Biochemist: The target is a RimI-like ribosomal protein S18 acetylase from Actinomycetes: MTLLIRDGAPDDAEALTALLRRSRSVAMPWLASPHDEAATRWWMAHVVLAGQRVRVALDGGRVVGFAAVDGDWLAQLYVDPDHQGAGVGRALLDDAVRARPEGLSLRVFQRNIRARHFYEAAGFTLVDEDDGSRNEEREADCTYTWSPP

The starting minibinder is: DRAAELAERLFAEAEREYREWAASEGGSGRSEEEEREYLESLRAFIRAYAIYLVAGDVNRFLSYV

Computed backbone of the complex, before any changes:
Amino acid sequence: MTLLIRDGAPDDAEALTALLRRSRSVAMPWLASPHDEAATRWWMAHVVLAGQRVRVALDGGRVVGFAAVDGDWLAQLYVDPDHQGAGVGRALLDDAVRARPEGLSLRVFQRNIRARHFYEAAGFTLVDEDDGSRNEEREADCTYTWSPP
Amino acid sequence: DRAAELAERLFAEAEREYREWAASEGGSGRSEEEEREYLESLRAFIRAYAIYLVAGDVNRFLSYV
Repeated sequence: MTLLIRDGAPDDAEALTALLRRSRSVAMPWLASPHDEAATRWWMAHVVLAGQRVRVALDGGRVVGFAAVDGDWLAQLYVDPDHQGAGVGRALLDDAVRARPEGLSLRVFQRNIRARHFYEAAGFTLVDEDDGSRNEEREADCTYTWSPP
Repeated sequence: DRAAELAERLFAEAEREYREWAASEGGSGRSEEEEREYLESLRAFIRAYAIYLVAGDVNRFLSYV
């Protein structure tokens, strides 16, 4: 595998939307999904790609993952299910941490055990838990933070 | 209020962009009913987004990693 990470571009909106939706479906089949592809693609184009620091991971020119940083927050981190365990997620996370050397926060659903282990192994620390009343999915969540040593 | 006003402005822009795109392509490829359903879905999405944007809480909107 030859992994390349580059800045996201407007033309990535369709591929990133498809990746996000497929990855959420595989990783979190228990999660409510209130938004269709077309609305999600509008948001990817006009909110994420337009206003966040987006990095895209490629294997042989094919999009296999992406991350988005919005201020102090890791807002997106998704890896193609077919590339799980190949280090793509960690490469994207390390790239995001390098962009935020003063610290980075994220939210993950409490039931997403694999993701929680991934962030804990990368040095993120649990700092808050919430019953989900403040999110659309109404699913219990938690907040993790990374701070420099 | 402020979220409703913002949502209406965002949706108006999104609808305008959609219709300009469709006109440039010689039609959207959607039936009249499919187009209505798409625009209704987009409006609902934008209303949800605007609530989080106005509250200053966008890190709780489709931002779970």

Where do they meet?

Structural biologist: The binder's helices lie against the target helix bearing W42 and W43, while its C-terminal loop reaches the strands around Q76 and R107. Structures and outcomes alike are computed, with each effect drawn from comparing predicted interfaces rather than from measurement.

Biochemist: How does binding shift, if at all, with Y38W in the binder's second helix?

Structural biologist: Predicted binding shifts sharply downward. Both rings rest against the target's A38, so the contacts don't explain the loss.

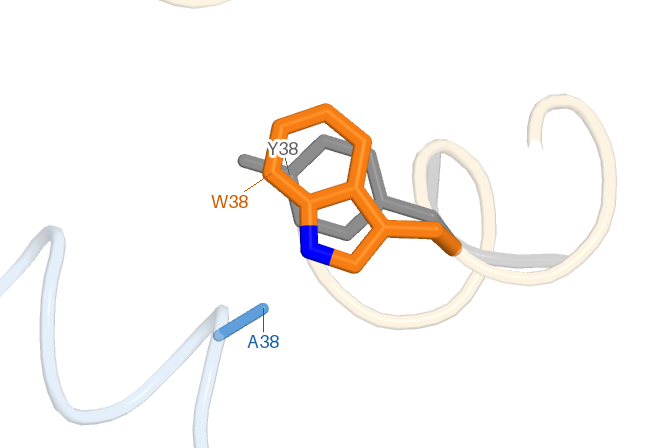
Y38W beside target A38, with the old side chain gray, the new one orange and target residues blue. Throughout, dashed lines are the polar contacts of just the one model drawn; a bond that most other predictions lack is treated as absent in the text.

Biochemist: Would S63L, in the C-terminal loop, disrupt binding?

Structural biologist: Yes, severely, in the prediction. Serine sits against the target's A75, whereas leucine meets R107. New contacts appear elsewhere, but the neighboring binder residues 61, 62 and 64 lose some of theirs, suggesting that the bulk displaces the loop.

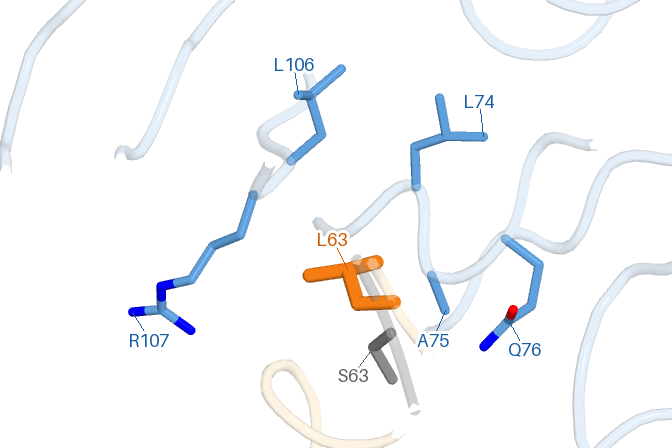
S63L with target A75, Q76 and R107.

Biochemist: Is the loop variant R60D a worse binder than the best design so far?

Structural biologist: Yes, it is predicted to bind far worse, with no reliable placement. Although close to the target's positive R107 and R134, arginine forms salt bridges with its D130 and D141. Aspartate would probably repel those acids.

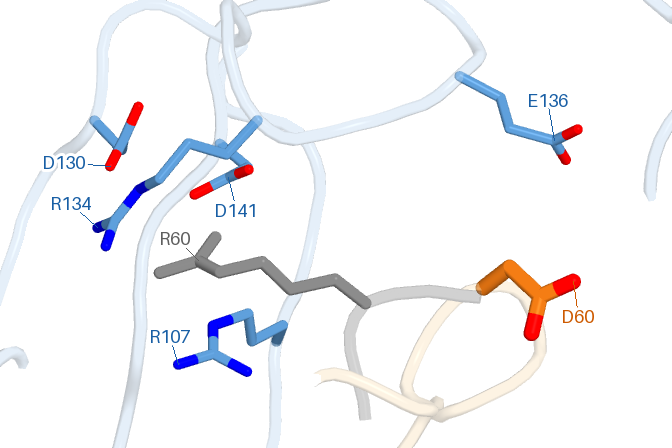
R60D laid onto the earlier design's pose, with target R107, D130, R134 and D141.

Biochemist: Does R60Y improve, impair or maintain binding?

Structural biologist: It likely impairs it. Tyrosine still lies against the target's R107 and R134 and hydrogen-bonds to both, but this apparently cannot replace the lost salt bridges.

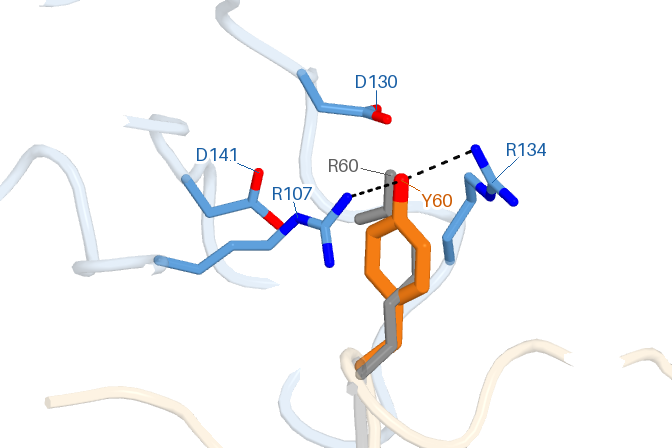
R60Y among target R107, D130, R134 and D141.

Biochemist: Which way does binding move with Y49V, in the second helix?

Structural biologist: Steeply downward in the prediction, and the pose becomes uncertain. Tyrosine leans on the target's V47, which valine may be too short to reach.

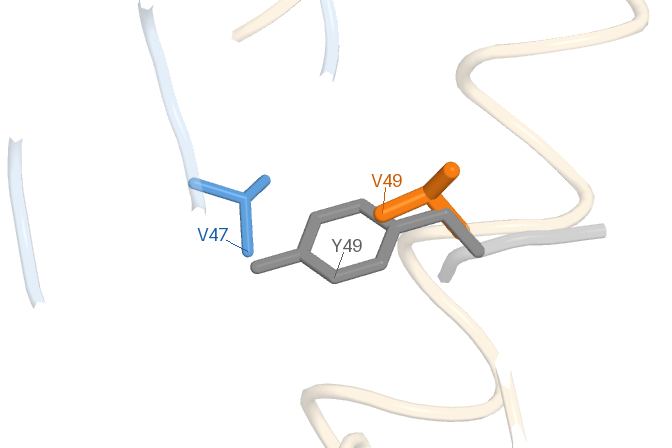
Y49V beside target V47.

Biochemist: Would Y64R, near the loop's end, disrupt binding?

Structural biologist: Yes, the predicted disruption is large. Tyrosine nestles against the target's R107, V108 and F109, and hydrogen-bonds to N135, D141 and, through its backbone, Y78. Arginine only grazes the site, and the binder's neighboring V65 loses contacts too.

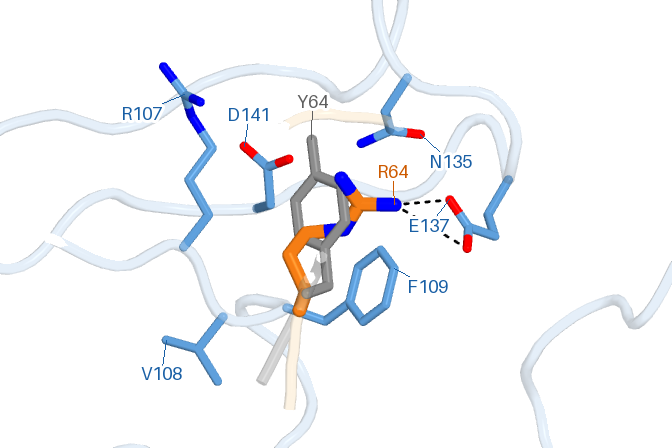
Y64R with target R107, V108, F109, N135 and D141.

Biochemist: Is the binder worse after Y64S?

Structural biologist: Yes, far worse by prediction, with no trustworthy pose. Serine keeps a hydroxyl but presumably lacks the ring needed to fill the space and carry that group to the target's N135 and D141.

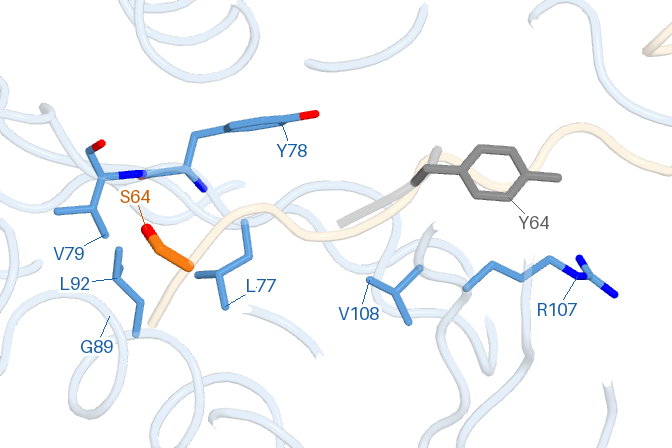
Y64S laid onto the earlier design's pose, with target L77, Y78, R107 and V108.

Biochemist: What is your estimate for R60E+L62P, both in the loop?

Structural biologist: It likely impairs binding greatly, and the placement is unresolved. Glutamate reverses the charge facing the target's acids. Proline replaces a leucine that touches the target's H35 and W43, and lacks the backbone NH that may sustain the hydrogen bond to Q76. Either could be responsible.

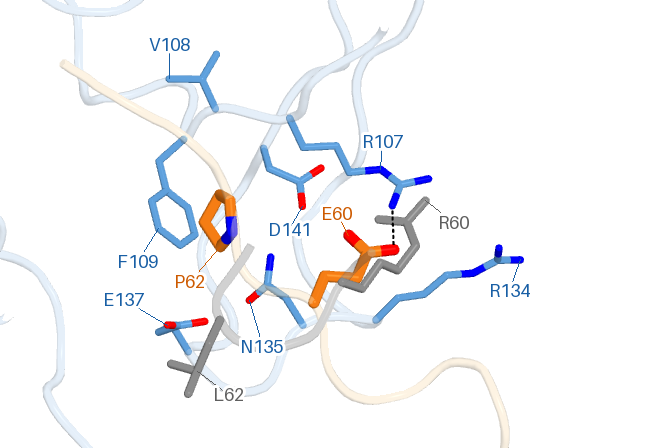
R60E+L62P with target R107, R134, N135 and D141.

Biochemist: How does binding shift with R30H+Y64M?

Structural biologist: Far downward, as modelled. The binder's loop residue 30 goes from brushing the target's A38 to no consistent contact. Methionine preserves much of tyrosine's packing but loses V108 and the hydrogen bonds to N135 and D141. That fits a need for tyrosine, though the substitutions aren't separated.

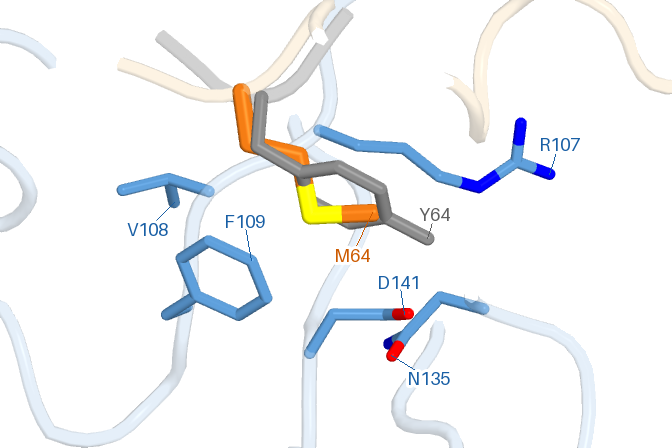
Y64M with target R107, V108, F109, N135 and D141.

Biochemist: Would L42V+L62R, in the second helix and the loop, disrupt binding?

Structural biologist: No, the pair enhances predicted binding and becomes the best design so far. Valine keeps the target's W42 but gives up A39. Arginine loses H35, retains W43 and the backbone bond to Q76, and adds a hydrogen bond to T40. Its long stem and polar tip may suit this spot, but neither substitution earns the credit alone.

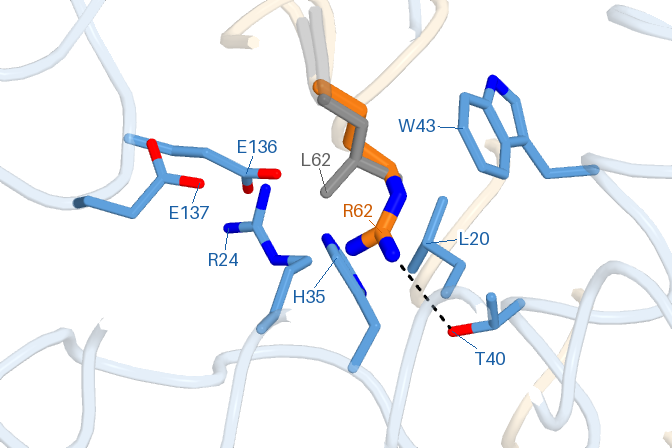
L62R with target H35, T40 and W43.

Biochemist: Is that design a worse binder after V42A+R60K?

Structural biologist: Yes, it is expected to bind far worse, and no dependable pose emerges. Alanine offers less surface to the target's W42, while lysine stays positive but may not span D130 and D141 as arginine's broad tip does. The two effects can't be untangled.

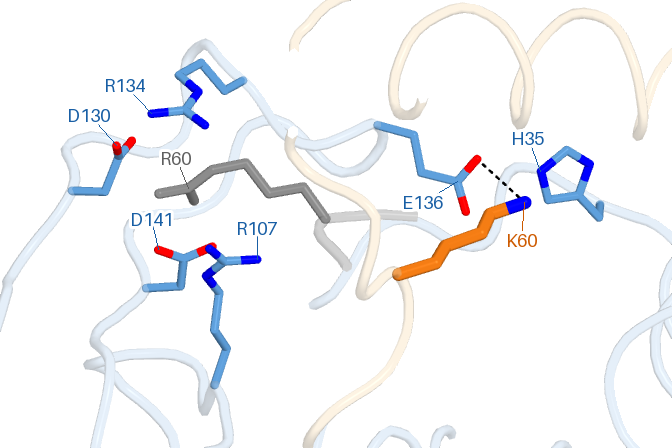
R60K with target R107, D130, R134 and D141.

Biochemist: Does V65D, at the C-terminus, improve, impair or maintain binding?

Structural biologist: It likely impairs it severely. Valine tucks among the target's L74, Q76, L77, L106 and Y119 and pairs backbone to backbone with R107. Aspartate trades all that for contact with Y78, probably because the largely hydrophobic pocket disfavors charge.

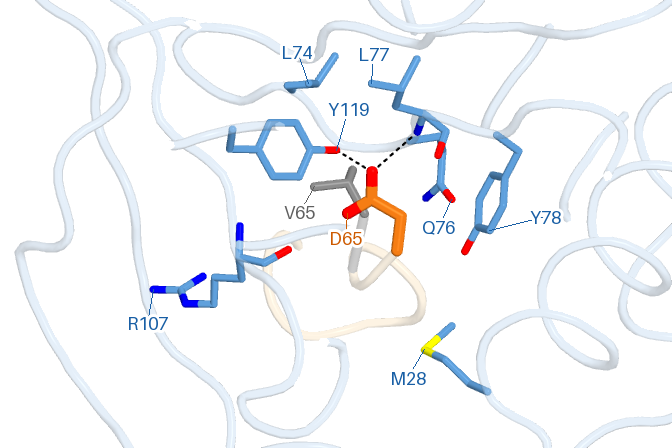
V65D with target L74, Q76, L77, Y78, R107 and Y119.

Biochemist: How does binding respond to S41V, in the second helix?

Structural biologist: Predicted binding falls a long way, and the pose is doubtful. Serine hydrogen-bonds to the target's D36, and valine has no hydroxyl to offer, which plausibly explains the drop.

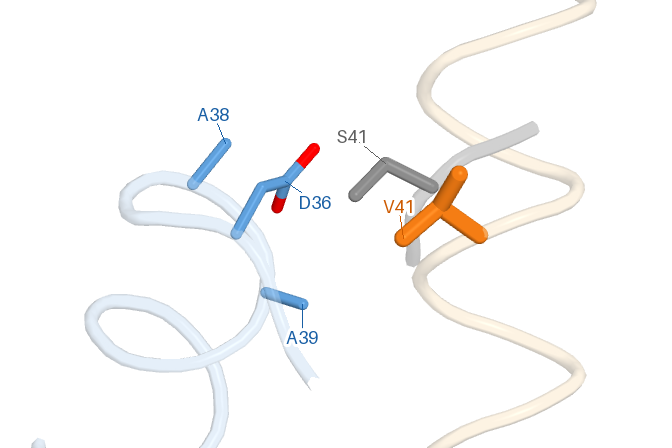
S41V with target D36, A38 and A39.

Biochemist: Would Y52N+N59E, in the second helix and the loop, disrupt binding?

Structural biologist: Yes, heavily, in the prediction. Tyrosine hydrogen-bonds to the target's backbone at R134 and E136, while the shorter asparagine makes no lasting contact. At binder position 59, asparagine touches the target's W73 and hydrogen-bonds to R107, but glutamate merely skims R134 and N135. Either loss could matter.

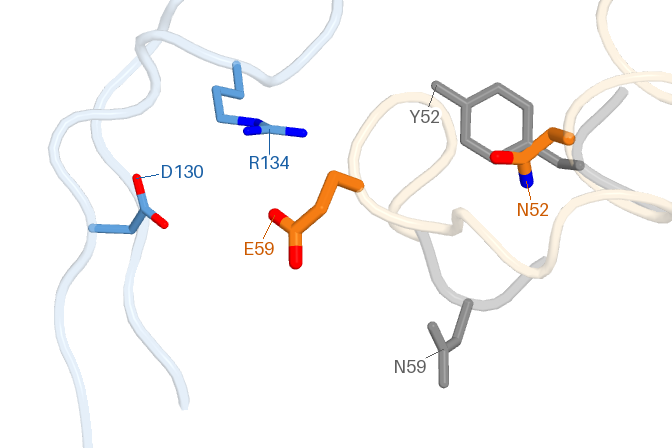
Y52N+N59E, with the old binder laid onto the new pose, near target D130 and R134.

Biochemist: Is the binder worse after L10I, in the first helix?

Structural biologist: No, it is predicted to bind better, and this candidate becomes the best design so far. Leucine has no persistent target contact, whereas isoleucine meets the target's W42. Its different branching seems to add hydrophobic cover to that ring.

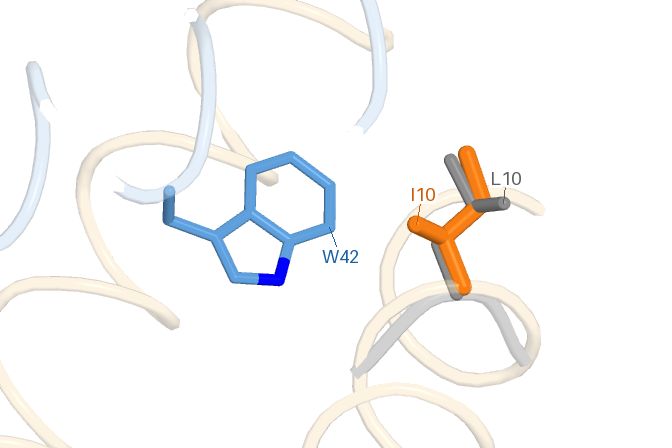
L10I beside target W42.

Biochemist: And your estimate for F45L, in the second helix?

Structural biologist: It likely improves binding, so it is carried forward. Leucine touches the same target residues as phenylalanine: H35, A39, W42 and W43. The binder's R62 also gains contact with H35, so the smaller side chain may let its surroundings settle closer.

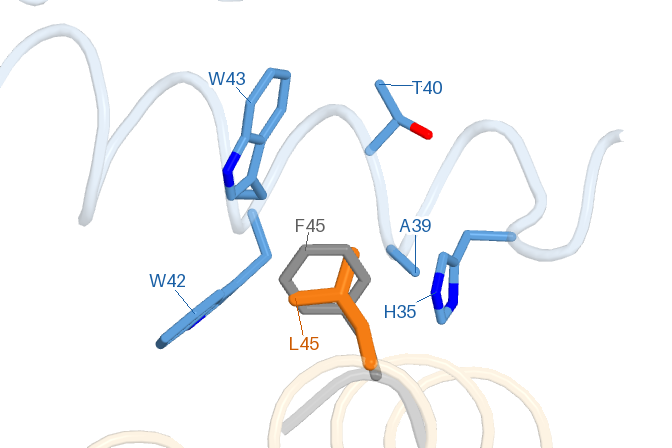
F45L with target H35, A39, T40, W42 and W43.

Biochemist: Which design is best overall?

Structural biologist: The one carrying L10I+L42V+F45L+L62R, which has a confidently modelled interface and is predicted to bind far better than the start: DRAAELAERIFAEAEREYREWAASEGGSGRSEEEEREYLESVRALIRAYAIYLVAGDVNRFRSYV

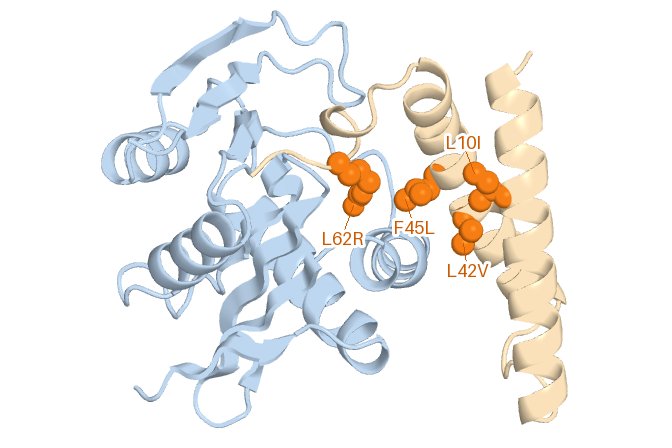
The whole final complex, target pale blue and binder pale orange, with side chains that differ from the start as orange spheres.

Biochemist: So what does this target want from a binder?

Structural biologist: The predictions favor hydrophobic cover around the target's W42, including isoleucine at binder position 10, leucine at 45 and valine at 42, the last supported only together with R62, which reaches the target's T40. On the binder's second helix, they favor tyrosines at 38 and 49 and serine at 41 for the target's D36.

In the binder's loop, they favor R60 bridging the target's D130 and D141, a small residue at 63, Y64 for both packing and hydrogen bonds, and V65 in the hydrophobic pocket. The binder's Y52 and N59 look worth keeping, though they change only as a pair. The predictions argue against acids at 60 or 65, extra bulk at 38 or 63, and giving up the hydroxyl at 41 or the rings at 49 and 64.